The starting design is a nanobody that lays all three CDR loops against a NifB/NifX family molybdenum-iron cluster-binding protein from Hydrogenimonas. All structures and binding outcomes here are computed, not measured.

Target: YRLRLSQVGYRTEKIEKVRRNNMLTAMPVKMNKENPPLTTVFGKAKWFAFVDDGGSVEIRENPYAGAGPKTVAWLIGLGVDTIVTQHIGGNPFMVMKEAGVRLFYPGEGRILVGQVLEKLKHGSMEEITVDNIMRFAHH

Starting nanobody: QVQLVESGGGLVQVGGSLRLSCVVSGSTSILLLIGWYRQAPGKRREMVADIVSTGYTDYAGSVKGRFTISRDNAKKTSYLQMNNVKPEDTGVYYCRLFYGRDYWGQGTQVTVSS

With each chain numbered sequentially, the nanobody's Asp50 and Asp58 form salt bridges to target Lys70. Its Leu32 and Phe98 cover the same helix further along, while Ser29, Ile30 and Tyr99 reach the target's N-terminal stretch.

The first step puts arginine in place of Leu33, which rests on target Tyr64, and threonine in place of Ser53, which grazes target Ile15. Predicted binding is greatly reduced. No reliable pose emerges, perhaps because arginine brings positive charge near target Lys70.

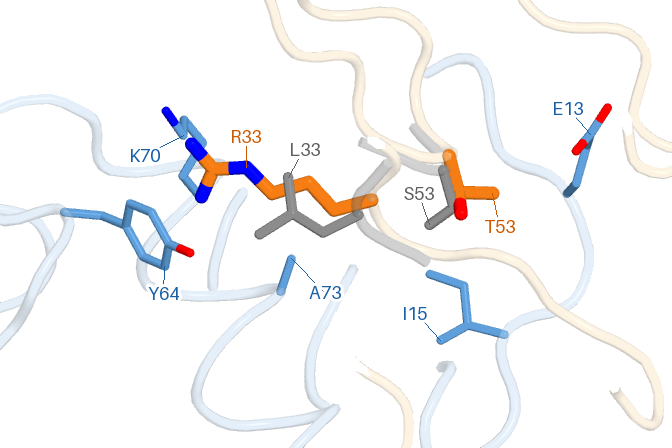
Arg33 and Thr53 are overlaid on the earlier pose near target Ile15, Tyr64 and Lys70, with old side chains gray, new ones orange and target residues blue. These views use one predicted model apiece and draw its polar contacts as dashes; the text follows the consensus of the predictions, so the two can differ.

Next comes isoleucine in place of Gly100, whose backbone hydrogen-bonds to that of target Gly77. The variant comes out far behind in the prediction and has no dependable placement. A β-branched side chain may disfavor the backbone shape that this bond needs.

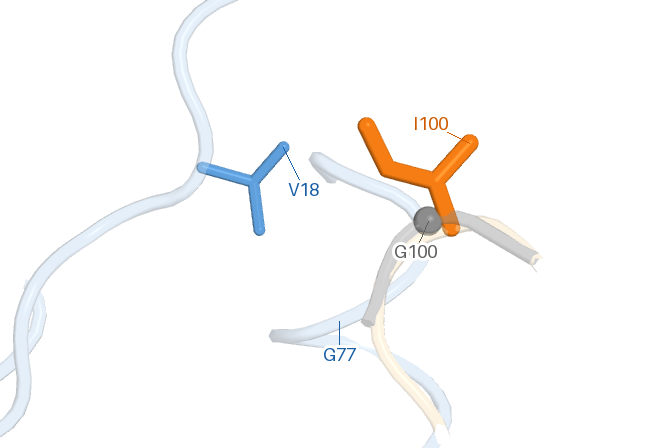
Isoleucine in place of Gly100 is shown with target Val18 and Gly77.

The third step tries tryptophan in place of Leu32, histidine in place of Tyr56, glutamate in place of Arg96 and alanine in place of Tyr99. On the target, Leu32 covers Ala73 and Ile76, Tyr56 covers Pro69 and Lys70, Arg96 hydrogen-bonds to Tyr64, and Tyr99 meets Val18. This version is far inferior by the score. Without a credible complex, no single change can be blamed.

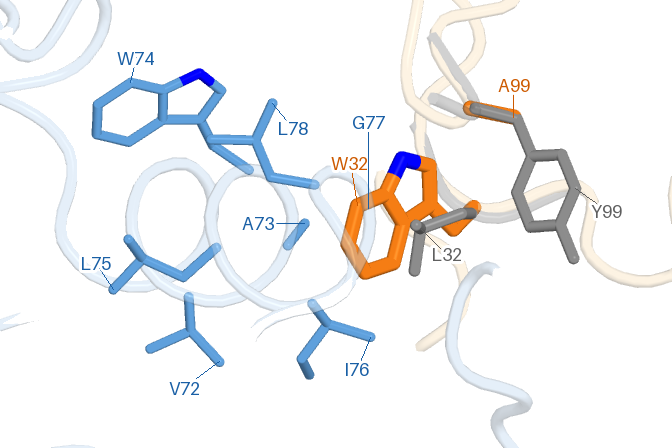
Trp32 and Ala99 are overlaid on the earlier pose beside target Val72 through Leu78.

Again from the starting design, proline goes in place of Leu32, tyrosine in place of Ser53, serine in place of Thr54 and leucine in place of Tyr99. The old residues touch target Ala73 and Ile76, Ile15 (faintly), Val95 and Val18, respectively. Predicted binding is greatly improved, and all four changes enter the current lead.

The nanobody shifts. Pro32 keeps the contacts with target Ala73 and Ile76, Tyr53 lies against target Glu98, and Ser54 and Leu99 only brush the surface. Ile30 gains target Ala99 and Val52 gains target Pro69, while the hydrogen bonds to target Glu16 and Tyr64 disappear, as does Leu33's close contact with the latter. Proline may stiffen CDR1 while tyrosine extends CDR2's reach, but their contributions are not separated here.

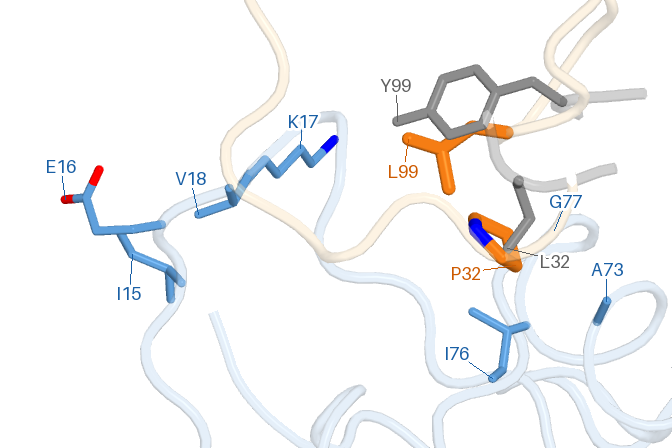
Pro32 and Leu99 appear with target Val18, Ala73, Ile76 and Gly77.

Serine then returns in place of Tyr53, the ring against target Glu98. The variant is predicted to bind worse than the current lead. Ser53 finds no steady partner, and as the pose moves, Ile30 loses target Ala99 and Leu33 regains target Tyr64. Tyrosine therefore contributes in its own right, probably by steadying the new orientation.

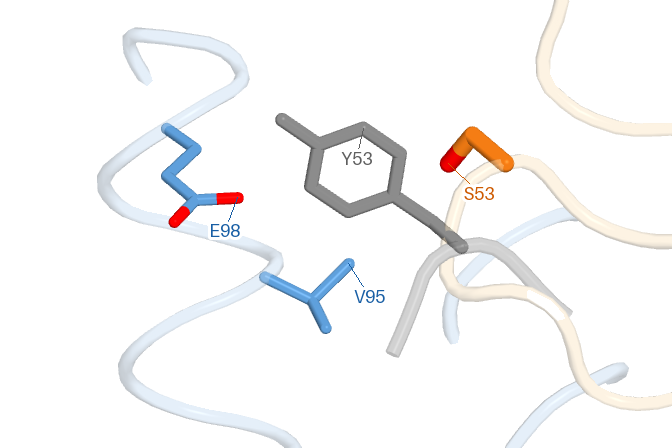
Serine in place of Tyr53 is shown with target Val95 and Glu98.

The next step puts methionine in place of Pro32, which sits on target Ala73 and Ile76, and phenylalanine in place of Leu99, which skims target Ile76 and Gly77. Predicted binding is sharply reduced. Met32 touches target Ile15 and Ala73, Phe99 reaches target Val18, and contacts with target Glu98 and Ala99 are lost. The larger side chains seem to draw the nanobody back toward its original seat.

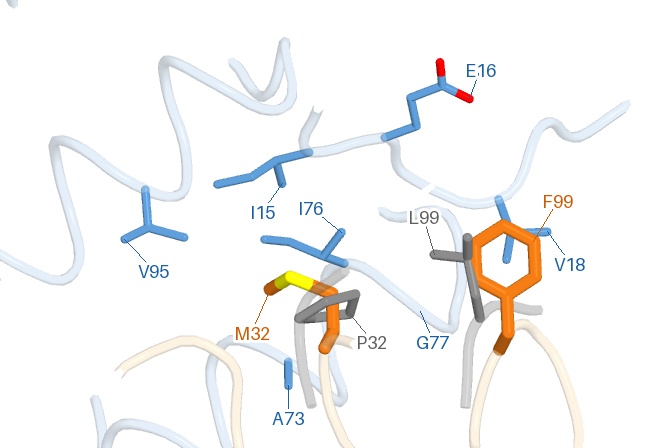
Met32 and Phe99 appear with target Ile15, Val18 and Ala73.

Another step combines threonine in place of Leu33, isoleucine in place of Val52, tyrosine in place of Phe98 and alanine in place of Gly100. Leu33 makes only glancing contacts, Val52 sits against target Pro69, Lys70 and Ala73, Phe98 covers target Gly77 and Leu78, and Gly100 makes its backbone bond. The combination falls far behind in the prediction. Its pose is uncertain, though added bulk against the helix is a plausible cause.

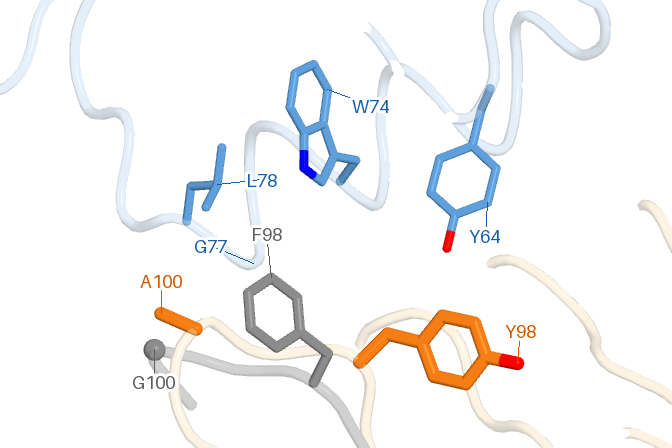
Ala100 and Tyr98 are overlaid on the earlier pose near target Trp74, Gly77 and Leu78.

Leucine next goes in place of Pro32, Tyr56 and Gly100, with tryptophan in place of Phe98. Together the old residues span the target from Ala67 to Leu78. The result is much inferior by the score, with no trustworthy pose. Reshaping so much of the contact surface at once may spoil the fit.

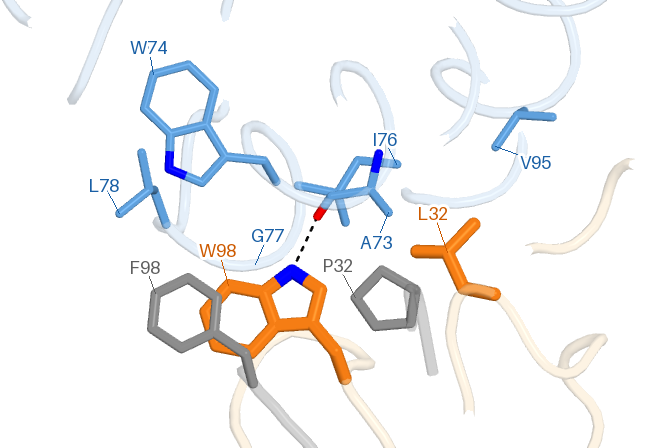
Trp98 and Leu32 are drawn with target Ala73, Ile76, Gly77 and Leu78.

The ninth step has arginine in place of Pro32, isoleucine in place of the lightly engaged Leu33, glutamate in place of Asp50 and glycine in place of Tyr53. Pro32 lies on target Ala73 and Ile76, Asp50 pairs with target Lys70, and Tyr53 meets target Glu98. It is predicted to bind far worse. The model settles on no complex, but losing the tyrosine probably accounts for part of the drop.

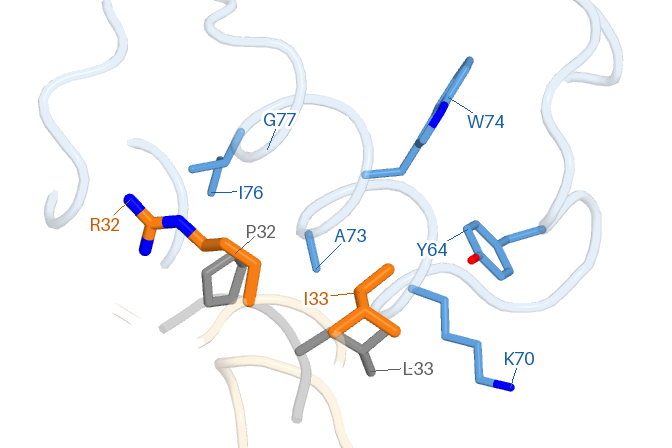
Ile33 and Arg32 appear with target Tyr64, Lys70, Ala73 and Ile76.

Then come alanine in place of Ile30, glycine in place of Leu33, methionine in place of Asp50 and serine in place of Gly100. The originals supply contact with target Ala99, a light touch around Tyr64, a salt bridge to Lys70 and the bond to Gly77. Predicted binding is greatly reduced, and the placement is unresolved. Removing a charge partner and trimming two hydrophobic side chains could both be costly.

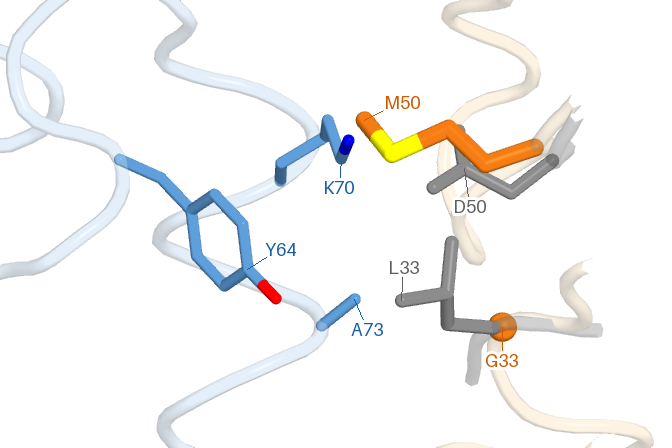
Met50 and Gly33 are overlaid on the earlier pose near target Tyr64, Lys70 and Ala73.

In CDR2, arginine goes in place of Tyr53, which lies on target Glu98, and valine in place of Ser54, which grazes target Val95. The pair comes out behind in the prediction. In a shifted pose, Arg53 forms a salt bridge with Glu98, while Val54 still only grazes Val95. An exposed ion pair competes with water and may be worth less here than the ring.

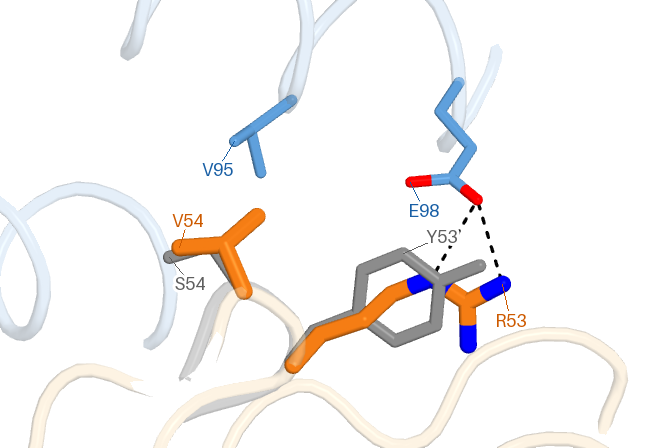
Arg53 and Val54 appear with target Val95 and Glu98, with the old binder overlaid on the new pose.

The following step puts phenylalanine in place of Tyr53, on target Glu98, and tyrosine in place of Phe98, on target Gly77 and Leu78. Predicted binding is reduced. Phe53 keeps its partner, but Tyr98 trades target Leu78 for Trp74, hydrogen-bonding to its backbone, and Tyr56 slips off target Ala67. Either the lost hydroxyl or the added one could be responsible.

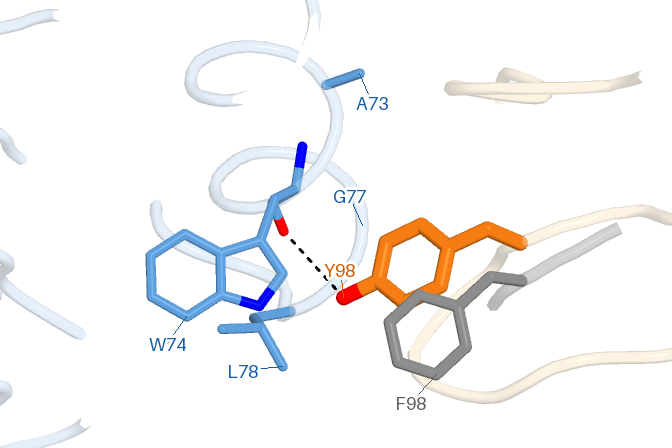
Tyr98 appears with target Trp74, Gly77 and Leu78, with the old binder overlaid on the new pose.

Phenylalanine in place of Tyr53 is also tried with leucine in place of both Ser54 and Phe98, and isoleucine in place of Leu99. The two old rings contact target Glu98, Gly77 and Leu78, while the other two residues are peripheral. This variant is far inferior by the score and lacks a convincing pose. Leucine may cover the flat surface at target Gly77 less well than a ring does.

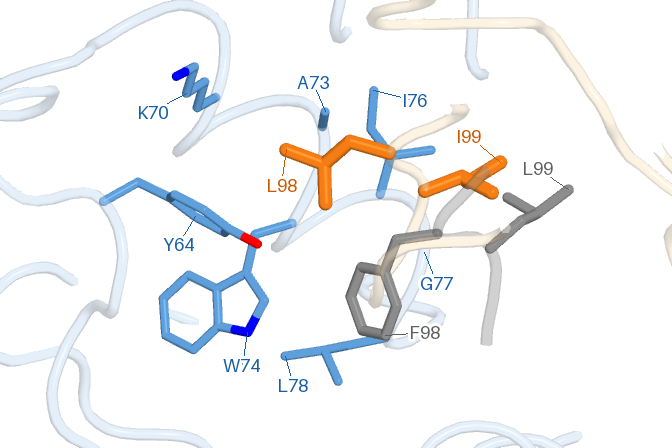
Leu98 and Ile99 are drawn with target Ile76, Gly77 and Leu78.

Next is threonine in place of Val52, which touches target Pro69, Lys70 and Ala73. The variant is predicted to bind better and becomes the current lead. The pose adjusts so that Thr52 keeps Pro69 and Lys70, and the nanobody's Leu33 closes onto that lysine. Threonine has valine's shape, and its hydroxyl may better suit these charged surroundings, although no new hydrogen bond appears.

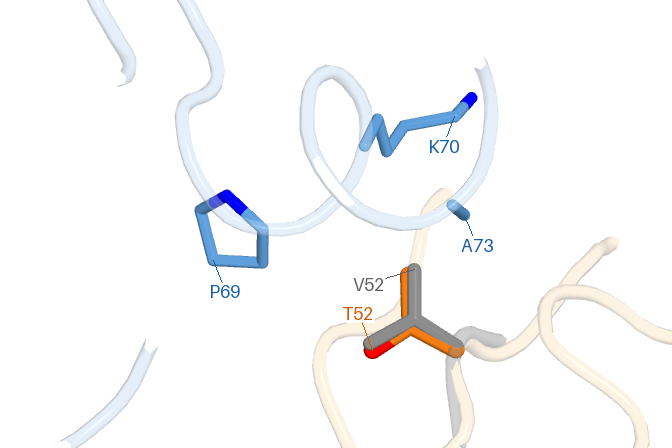
Threonine in place of Val52 is shown with target Pro69, Lys70 and Ala73.

On that background, glycine goes in place of Pro32 and Thr52, arginine in place of Tyr53 and aspartate in place of Ser54. The first two rest on the target's Lys70 helix, Tyr53 now covers target Val95 and Glu98, and Ser54 skims target Pro69 and Val95. Predicted binding is greatly reduced. No clear pose forms, possibly because the glycines remove contact surface and loosen both loops.

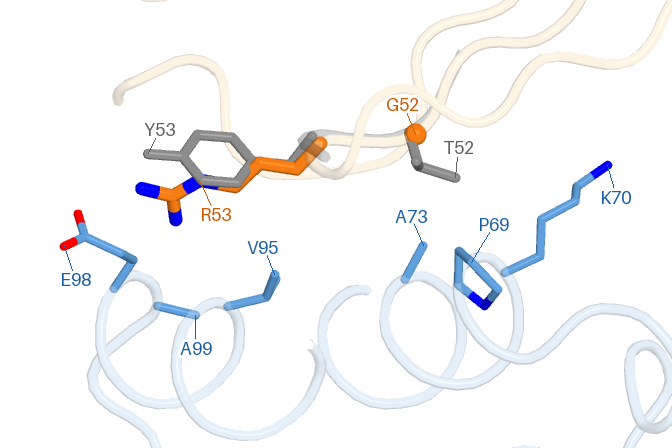
Arg53 and Gly52 are overlaid on the earlier pose near target Pro69, Lys70, Val95 and Glu98.

At the rim, glycine goes in place of Ser54, which brushes target Pro69 and Val95, and glutamate in place of Leu99, which brushes target Ile76 and Gly77. The variant comes out behind in the prediction. Faint contacts with Val95 and Gly77 persist, and such small differences do not explain the drop.

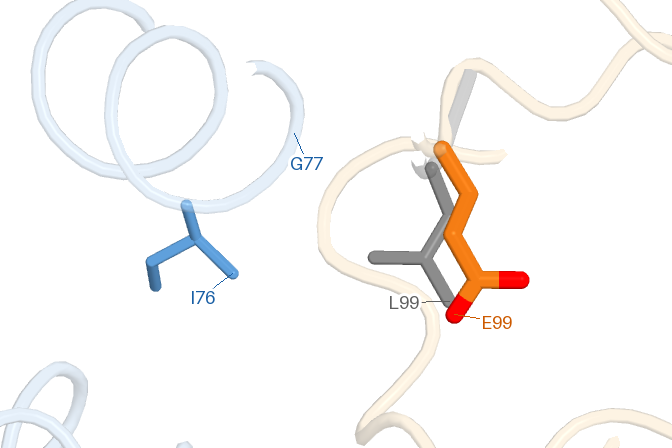
Glutamate in place of Leu99 is shown with target Ile76 and Gly77.

Arginine then goes in place of both Gly55, which has no steady contact, and Gly100, the backbone partner of target Gly77. This design is superior by the score, so both changes join the current lead. Arg100 preserves the backbone bond and adds contact with target Gly79, while Arg55 stays unengaged. An unbranched side chain may fit position 100 where isoleucine does not, though neither arginine is tested alone.

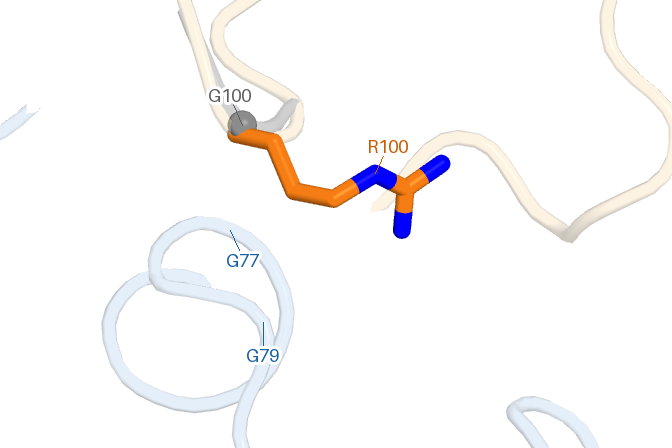
Arg100 appears with target Gly77 and Gly79, with the old binder overlaid on the new pose.

Methionine is tried in place of Leu33, which leans on target Lys70. Predicted binding is essentially unchanged, and leucine stays. Met33 makes the same contact, suggesting that either side chain can lie along the lysine's hydrocarbon stem.

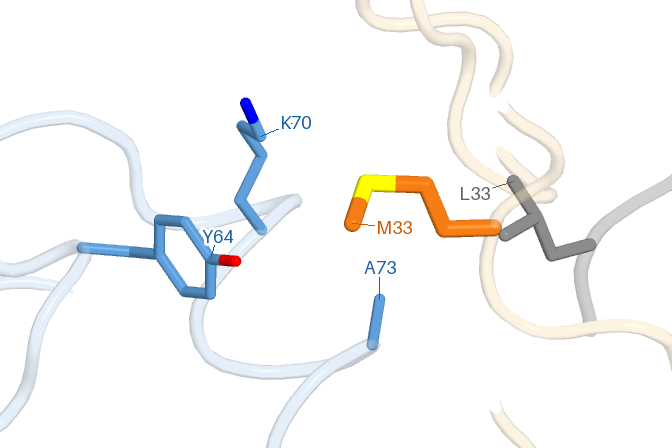
Methionine in place of Leu33 is shown with target Tyr64, Lys70 and Ala73.

The best design overall carries Pro32, Thr52, Tyr53, Ser54, Arg55, Leu99 and Arg100. It is predicted to bind far better than the start, with a confidently modelled interface.

Final nanobody: QVQLVESGGGLVQVGGSLRLSCVVSGSTSILPLIGWYRQAPGKRREMVADITYSRYTDYAGSVKGRFTISRDNAKKTSYLQMNNVKPEDTGVYYCRLFLRRDYWGQGTQVTVSS

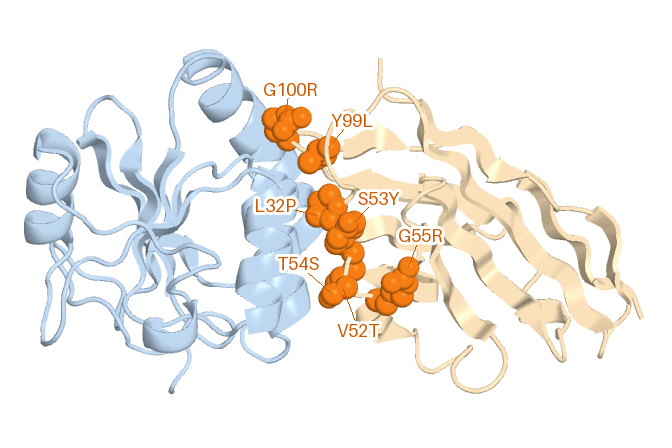
The final complex shows the target in pale blue and the nanobody in pale orange, with changed side chains as orange spheres.

The predictions favor a binder that follows the target helix from Pro69 to Leu78 and reaches across to Val95, Glu98 and Ala99. Around target Lys70, they favor aspartates at binder positions 50 and 58 for its charge, with threonine at 52, tyrosine at 56 and leucine or methionine at 33 alongside it. Further along, the preferred binder has compact proline at 32, phenylalanine at 98 and a residue at 100, such as arginine, that keeps the backbone bond to target Gly77. Binder Ile30 and Tyr53 hold the second patch, where the tyrosine also hydrogen-bonds to target Glu98 in the final model.

Single changes support Thr52 and Tyr53 and argue against isoleucine at 100, while the other preferences rest mostly on contacts and grouped changes. On that weaker evidence, the predictions discourage bulk at 32 and 99, stripping side chains from the contact loops, and giving up a well-seated ring for a new polar bond.